Researcher: How does a small helical binder grip a patch of short side chains, aromatic rings and polar backbone, where anything polar it covers must give up water? The target is a probable transcriptional regulator from bacteria.

Target sequence: MSDRGRPRTFDRTAALRRAMELFWAKGYGGTSIAELTTAMGINSPSLYAAFGSKEALFLEATEYYTQAEGTEIWAALDEAPTACQAIENFLRRTAKAYSQTDRPQGCLIALGALHEDSSSGAICTDLRRRRAENLTTLRKRLERGVAEGELPADFDCDAVATFYATVQHGMSIQARDGASCLALMATVAGAMAAWQVLAGPDRA

Starting minibinder, 84 residues: MSRSLAERILALWDEIAEDPEPQEPGSPSDRRHIRRGERLYAEIREKVARGEADEEERELHERLRWYLRAARKELAEAERRARQ

A model of the two together, with the target as the first chain:
Amino acid sequence: MSDRGRPRTFDRTAALRRAMELFWAKGYGGTSIAELTTAMGINSPSLYAAFGSKEALFLEATEYYTQAEGTEIWAALDEAPTACQAIENFLRRTAKAYSQTDRPQGCLIALGALHEDSSSGAICTDLRRRRAENLTTLRKRLERGVAEGELPADFDCDAVATFYATVQHGMSIQARDGASCLALMATVAGAMAAWQVLAGPDRA
Amino acid sequence: MSRSLAERILALWDEIAEDPEPQEPGSPSDRRHIRRGERLYAEIREKVARGEADEEERELHERLRWYLRAARKELAEAERRARQ
């Protein structure tokens, strides 16, 4: 059965993915309902019936993004025997993912809703929470290294996690501004050179 | 026994999402959904106005309001095109 105009029976997951891609490229405030309906292949009544609001659609799209685009990057943290290699793998996967030219550059979560007056409070609150959860994920990987005896007991997991999260956020901005994968990899190399200072001889 | 107002509004969303008939603006299915939505909107609007709506009901009221605004606009446009 082929629907005409703005059909109400549609592939919800495909529509959500198209909305996610648009929000990822343009941000919450930069994306209109008209642009969303066009990209999703549905009309406004169907959008509201299925998703509730532009805000609710954005929150679902962000969750979809995390599952679809973020899982491989963050999985790198569990795939290496040392914390140093885990962080390096994580950043290298970030460089590759953020610079892909067949999709928006950078991270929807890192770049989203940084100003309180740029979107609704619920959007800002959710994205701050997600950024905080990402920082916690990095910190927990380092804490595992301490618990396993790889890293010293007095290793400053909070400071080191904050440093590498900051690098990743900066990579998002640089990627959005057109930085190549090669340029981002050079940033990763510099960031990993800092590991010796952050984890180095004065930790004794 | 009878479904709550919230349950009846949630059922509307399910029916719209799963309706096998064409739902283009102005179709019989579209008009049926709009009429049902308008009746439910009158009920939830009164409950909200009396301060008796809980958080879920206030969210459903807002969602229904946006749906009807969009649906009425699409219907009016479709009727104008049909007169040409």

Modeller: The site is a short helix and nearby loops. Every verdict on binding comes from evaluating a modelled interface, so structures and outcomes alike are computed, not measured.

Researcher: What does W13F+A17V do, in the binder's first helix?

Modeller: Predicted affinity is much higher, and this becomes the parent sequence, the base for further changes. Binder Phe13 rests on target Ala49, as tryptophan did. Binder Ala17 only grazed target Arg8 and Thr9, whereas Val17 sits against Phe10, Ala49 and Ala50. Valine plausibly fills out that nonpolar patch, but the pose shifts and neither change is isolated.

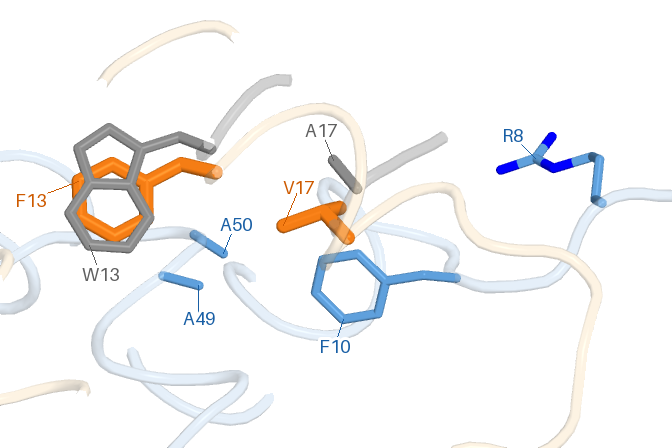
W13F+A17V, with old side chains gray, new ones orange, and target Arg8, Phe10, Ala49 and Ala50 blue. Throughout, dashed lines are the polar contacts of just the one model drawn; only those that persist from model to model count as bonds in the text.

Researcher: What about V17W?

Modeller: It gives a predicted loss, so valine stays. Tryptophan keeps target Ala50 but trades Phe10 and Ala49 for Arg8, Arg12 and Ile42. The ring may be too bulky for the spot valine occupies.

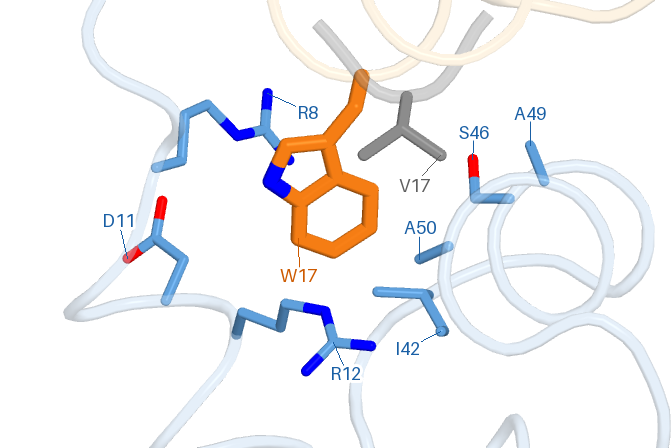
V17W beside target Arg8, Arg12, Ile42, Ala49 and Ala50.

Researcher: And R63M, in the third helix?

Modeller: Predicted affinity is far lower, and the parent sequence stands. Binder Arg63 hydrogen-bonds to the backbone of target Tyr48 and Ala49 and lies against Gly52. Carbonyls at a helix end suit arginine's positive charge and donor groups, which methionine's side chain lacks. That is a likely cause, though the variant cannot be placed reliably.

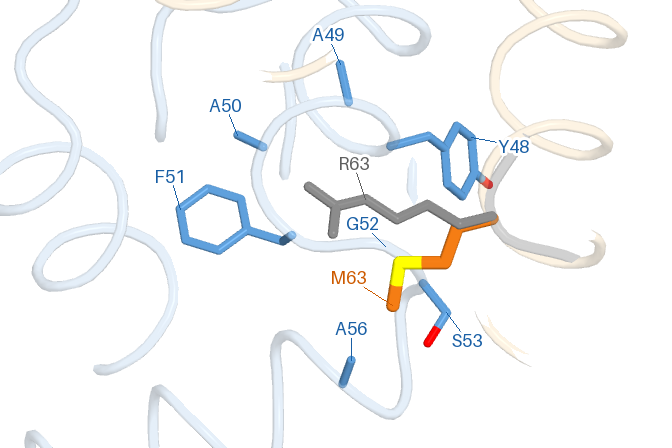
R63M laid onto the parent's pose, near target Tyr48, Ala49 and Gly52.

Researcher: How does E18N+P22G fare?

Modeller: A predicted gain makes this the parent sequence. In the first helix, binder Glu18 hardly reached target Thr9, while Asn18 hydrogen-bonds to the Phe10 backbone. In the binder's loop, Gly22 only brushes target Asn43, where proline had no steady contact. Binder Gln23, however, gains hydrogen bonds to target Ser46 and the Asn43 backbone, perhaps because glycine loosens the loop. Binder Arg63 also gains one to the target's Ala50 backbone, while binder Val17 leaves Ala49. The two changes' contributions cannot be separated.

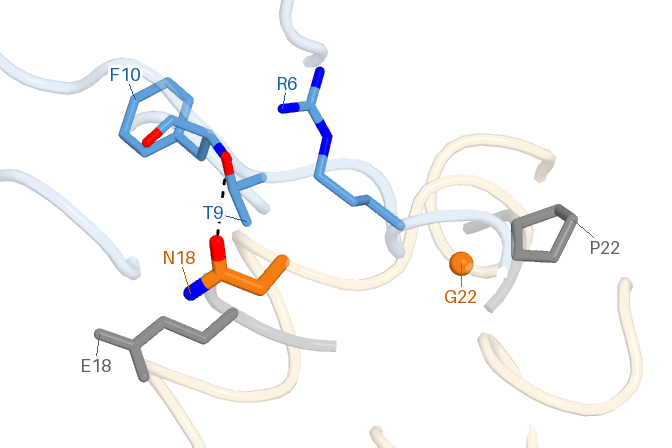
E18N+P22G with target Arg6, Thr9 and Phe10.

Researcher: What happens with R63Q+E74D, both in the third helix?

Modeller: The predicted loss is large, and neither is kept. In the parent, binder Arg63 bonds to the backbone of target Ala49 and Ala50, and binder Glu74 leans on target Pro45. The variant has no trustworthy pose to compare. Shorter, uncharged glutamine may be a poor substitute for arginine, although E74D could contribute.

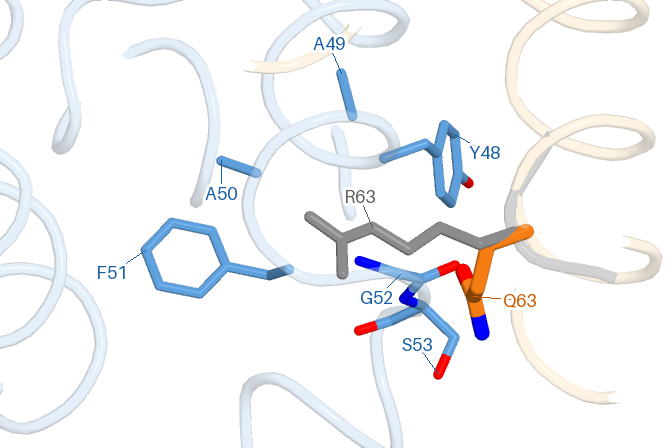
R63Q superimposed on the parent's pose, by target Ala49, Ala50 and Gly52.

Researcher: And R63I+W66Y, on that same helix?

Modeller: Predicted affinity falls steeply, so the pair is dropped. The binder sits differently: Ile63 meets target Ser44, Pro45 and Tyr48 without arginine's hydrogen bonds, and binder position 66 moves from target Tyr48 to Gly5 and Pro45. Arginine may help set the orientation, but this round does not isolate it.

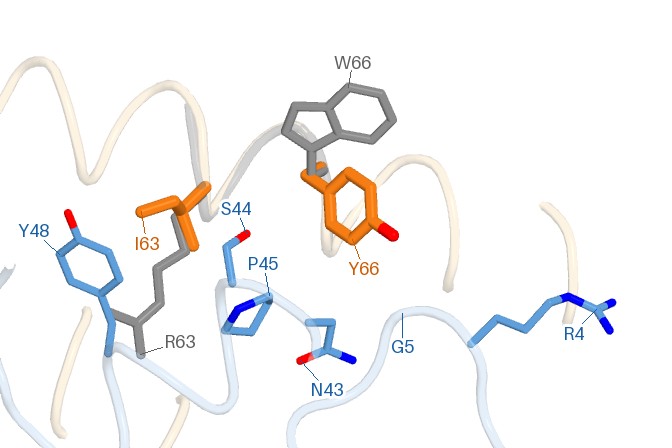
R63I+W66Y with the old binder laid onto the new pose, near target Gly5, Ser44, Pro45 and Tyr48.

Researcher: What comes of Q23L+A70L?

Modeller: Much lower predicted affinity, leaving the parent sequence as it is. The binder's Leu23 keeps its main-chain bond to target Asn43 and touches Ile42, but loses glutamine's bonds to Ser46 and the Asn43 backbone. In the third helix, binder Leu70 meets target Ser44, Pro45 and Tyr48, just as alanine did. Lost polar contacts, crowding at 70, or both could be responsible.

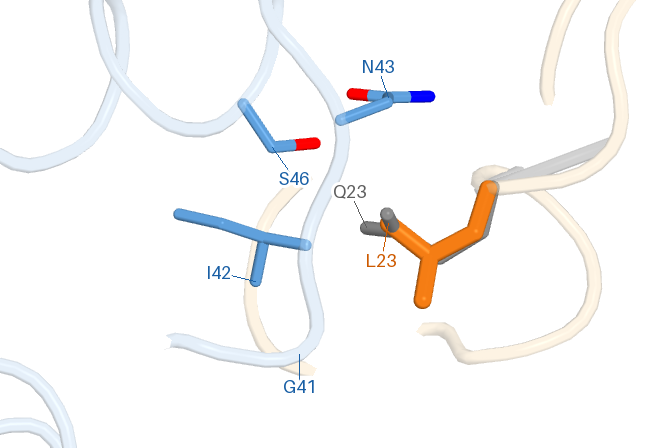
Q23L alongside target Ile42, Asn43 and Ser46.

Researcher: How about F13L+E74D?

Modeller: Predicted affinity is about the same, and the pair is not adopted. Binder Leu13 still covers target Ala49, and binder Asp74 still meets Pro45. Binder Val17 regains target Ala49, while binder Gln23 exchanges its Ser46 bond for contact with Ile42 and Asn43. Tolerance of E74D here points toward R63Q as the trouble in the earlier pair.

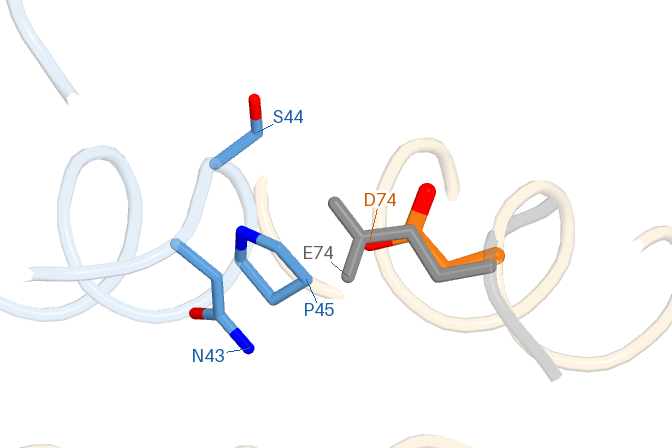
E74D with target Asn43, Ser44 and Pro45.

Researcher: What does N18Y do?

Modeller: It leaves predicted affinity essentially level, so Asn18 remains. The bond to the target's Phe10 backbone gives way to a ring lying against Arg8 and Phe10, and binder Val17 picks up target Ala49. The added packing may offset the missing bond.

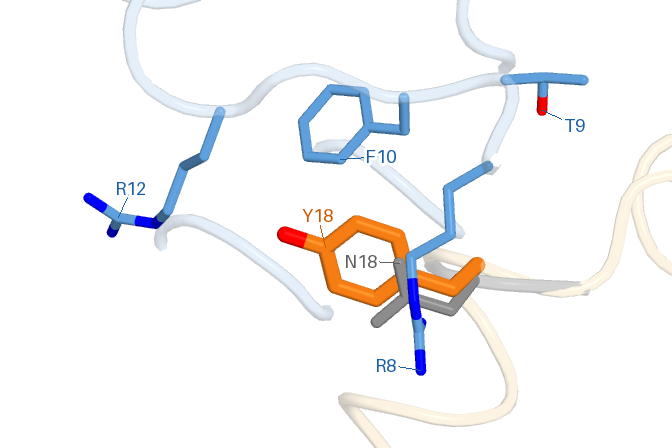
N18Y near target Arg8, Thr9 and Phe10.

Researcher: And R63W?

Modeller: A large predicted loss follows, and arginine stays. The pose is different, with binder Trp63 bonding to the target's Gly5 backbone and touching Pro45 in place of Ala49, Ala50 and Gly52. Tryptophan has a donor, but apparently cannot reproduce arginine's hold on the helix end.

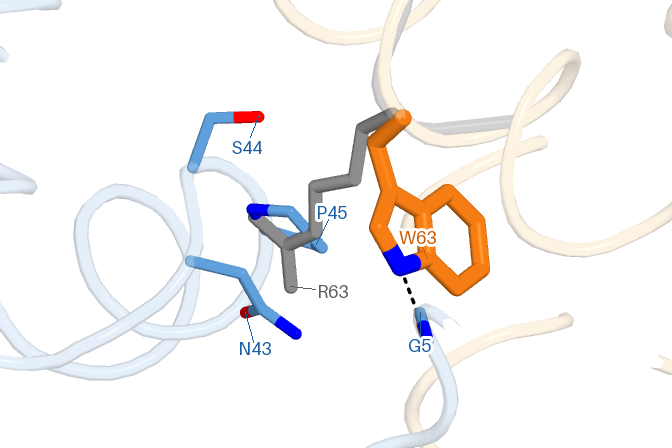
R63W with the old binder placed on the new pose, beside target Gly5 and Pro45.

Researcher: Where does F13T+W66F land?

Modeller: Roughly even in predicted affinity, so the parent sequence carries on. Binder Thr13 keeps the contact with target Ala49, and binder Phe66 the one with Tyr48. Binder Arg63 and Tyr67 also settle against target Ala49. Neither changed position seems to need its former bulk.

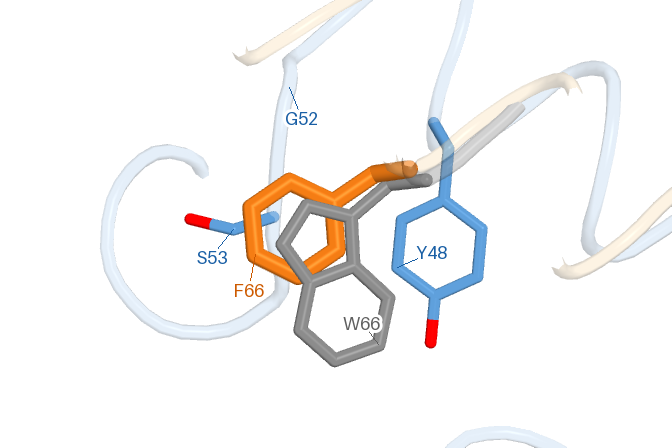
W66F by target Tyr48, Gly52 and Ser53.

Researcher: What about A71S, in the third helix?

Modeller: There is no appreciable predicted gain or loss, and alanine is retained. Either side chain sits against target Pro45, and binder Gln23 adds a contact with target Asn43. Serine is probably small enough to fit, with no target partner evident for its hydroxyl.

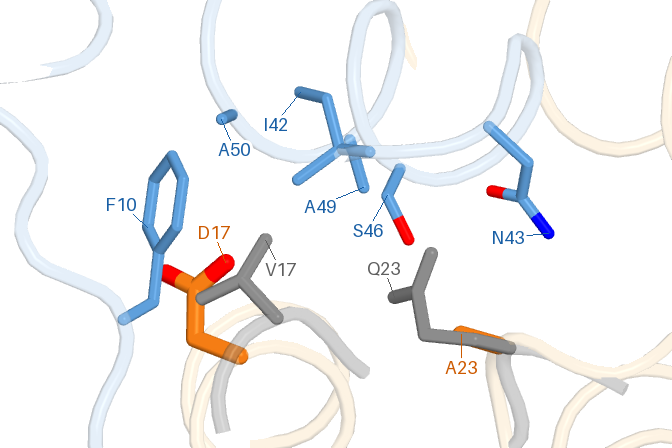
V17D+Q23A laid onto the parent's pose, near target Phe10, Asn43, Ser46 and Ala50.

Researcher: Just before A71S in the order of rounds comes V17D+Q23A, made from the same parent sequence. How does that pair fare?

Modeller: Predicted affinity is far lower, and neither change is kept. No dependable pose emerges. Aspartate would put a charge where binder Val17 meets nonpolar target Phe10 and Ala50, and alanine cannot make binder Gln23's side-chain bonds to target Asn43 and Ser46. Either could account for the result.

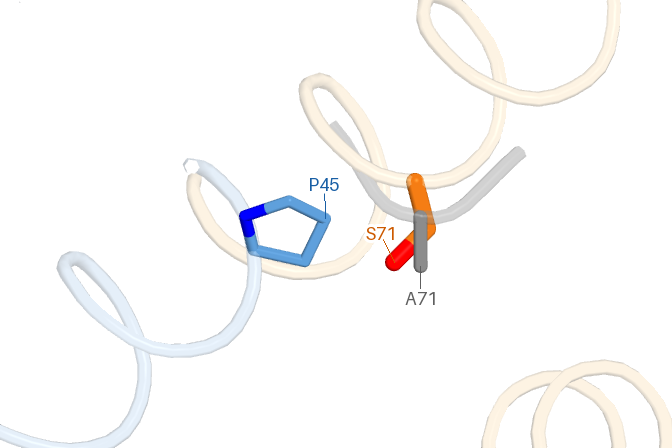
A71S next to target Pro45.

Researcher: What happens with W66N?

Modeller: Predicted affinity is higher, and this becomes the parent sequence. Binder Asn66 keeps tryptophan's contact with target Tyr48 and adds a hydrogen bond to the Gly52 backbone. The small amide seems to satisfy a polar group that the aromatic side chains leave unpaired.

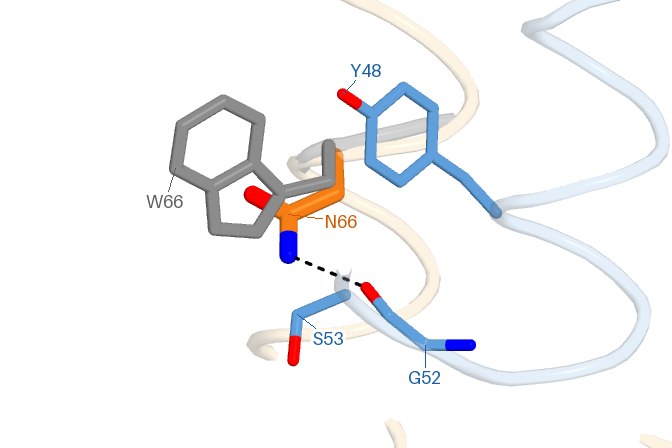
W66N with target Tyr48, Gly52 and Ser53.

Researcher: And N66D+E74D?

Modeller: That brings a predicted loss, and the parent sequence holds. Binder Asp66 still touches target Tyr48 but loses the Gly52 bond, plausibly because a carboxylate cannot donate one. Binder Glu74, which in this parent bonds to target Ser44 and rests on Pro45, becomes an aspartate that scarcely reaches Pro45. Elsewhere, binder Arg63 gains a bond to the target's Tyr48 backbone, binder Ala70 meets Ser44, and binder Val17 leaves Ser46. Either change may be at fault.

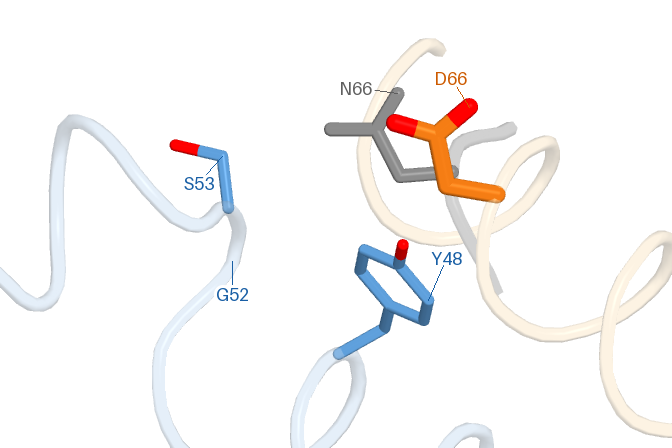
N66D beside target Tyr48, Gly52 and Ser53.

Researcher: Which design is best overall?

Modeller: The one carrying W13F+A17V+E18N+P22G+W66N, with a confidently modelled interface and far higher predicted affinity than the start.

Its sequence: MSRSLAERILALFDEIVNDPEGQEPGSPSDRRHIRRGERLYAEIREKVARGEADEEERELHERLRNYLRAARKELAEAERRARQ

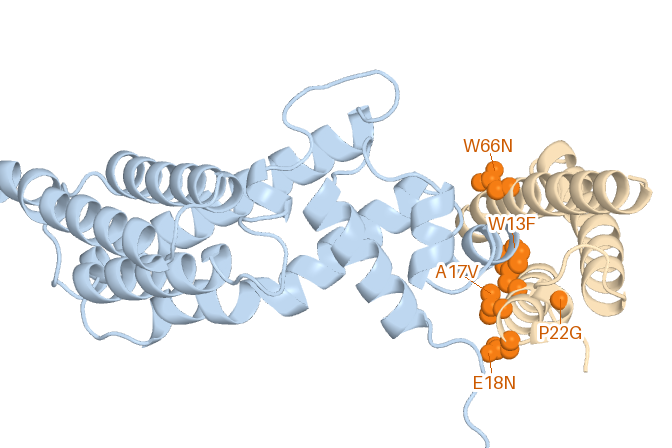
The whole complex, with the target pale blue, the binder pale orange and side chains that differ from the start as orange spheres.

Researcher: So what does this target want from a binder?

Modeller: The predictions favor hydrogen bonds to the target's backbone around a compact nonpolar contact. Binder Arg63 is the clearest case, reaching target Ala49 and Ala50: every variant replacing it shows a large predicted loss. They also favor amides at binder 66, for target Gly52, and, on evidence from paired changes, at binder 23, for target Asn43 and Ser46. A modest hydrophobic side chain at binder 17 suits target Phe10 and Ala50, while binder Tyr67, Ala70, Ala71 and Glu74 surround target Pro45. Binder positions 13, 18 and 71 tolerate some variety. The predictions argue against tryptophan at 17 and, less certainly because they come in pairs, against aspartate at 17 or 66, nonpolar residues at 23 and leucine at 70.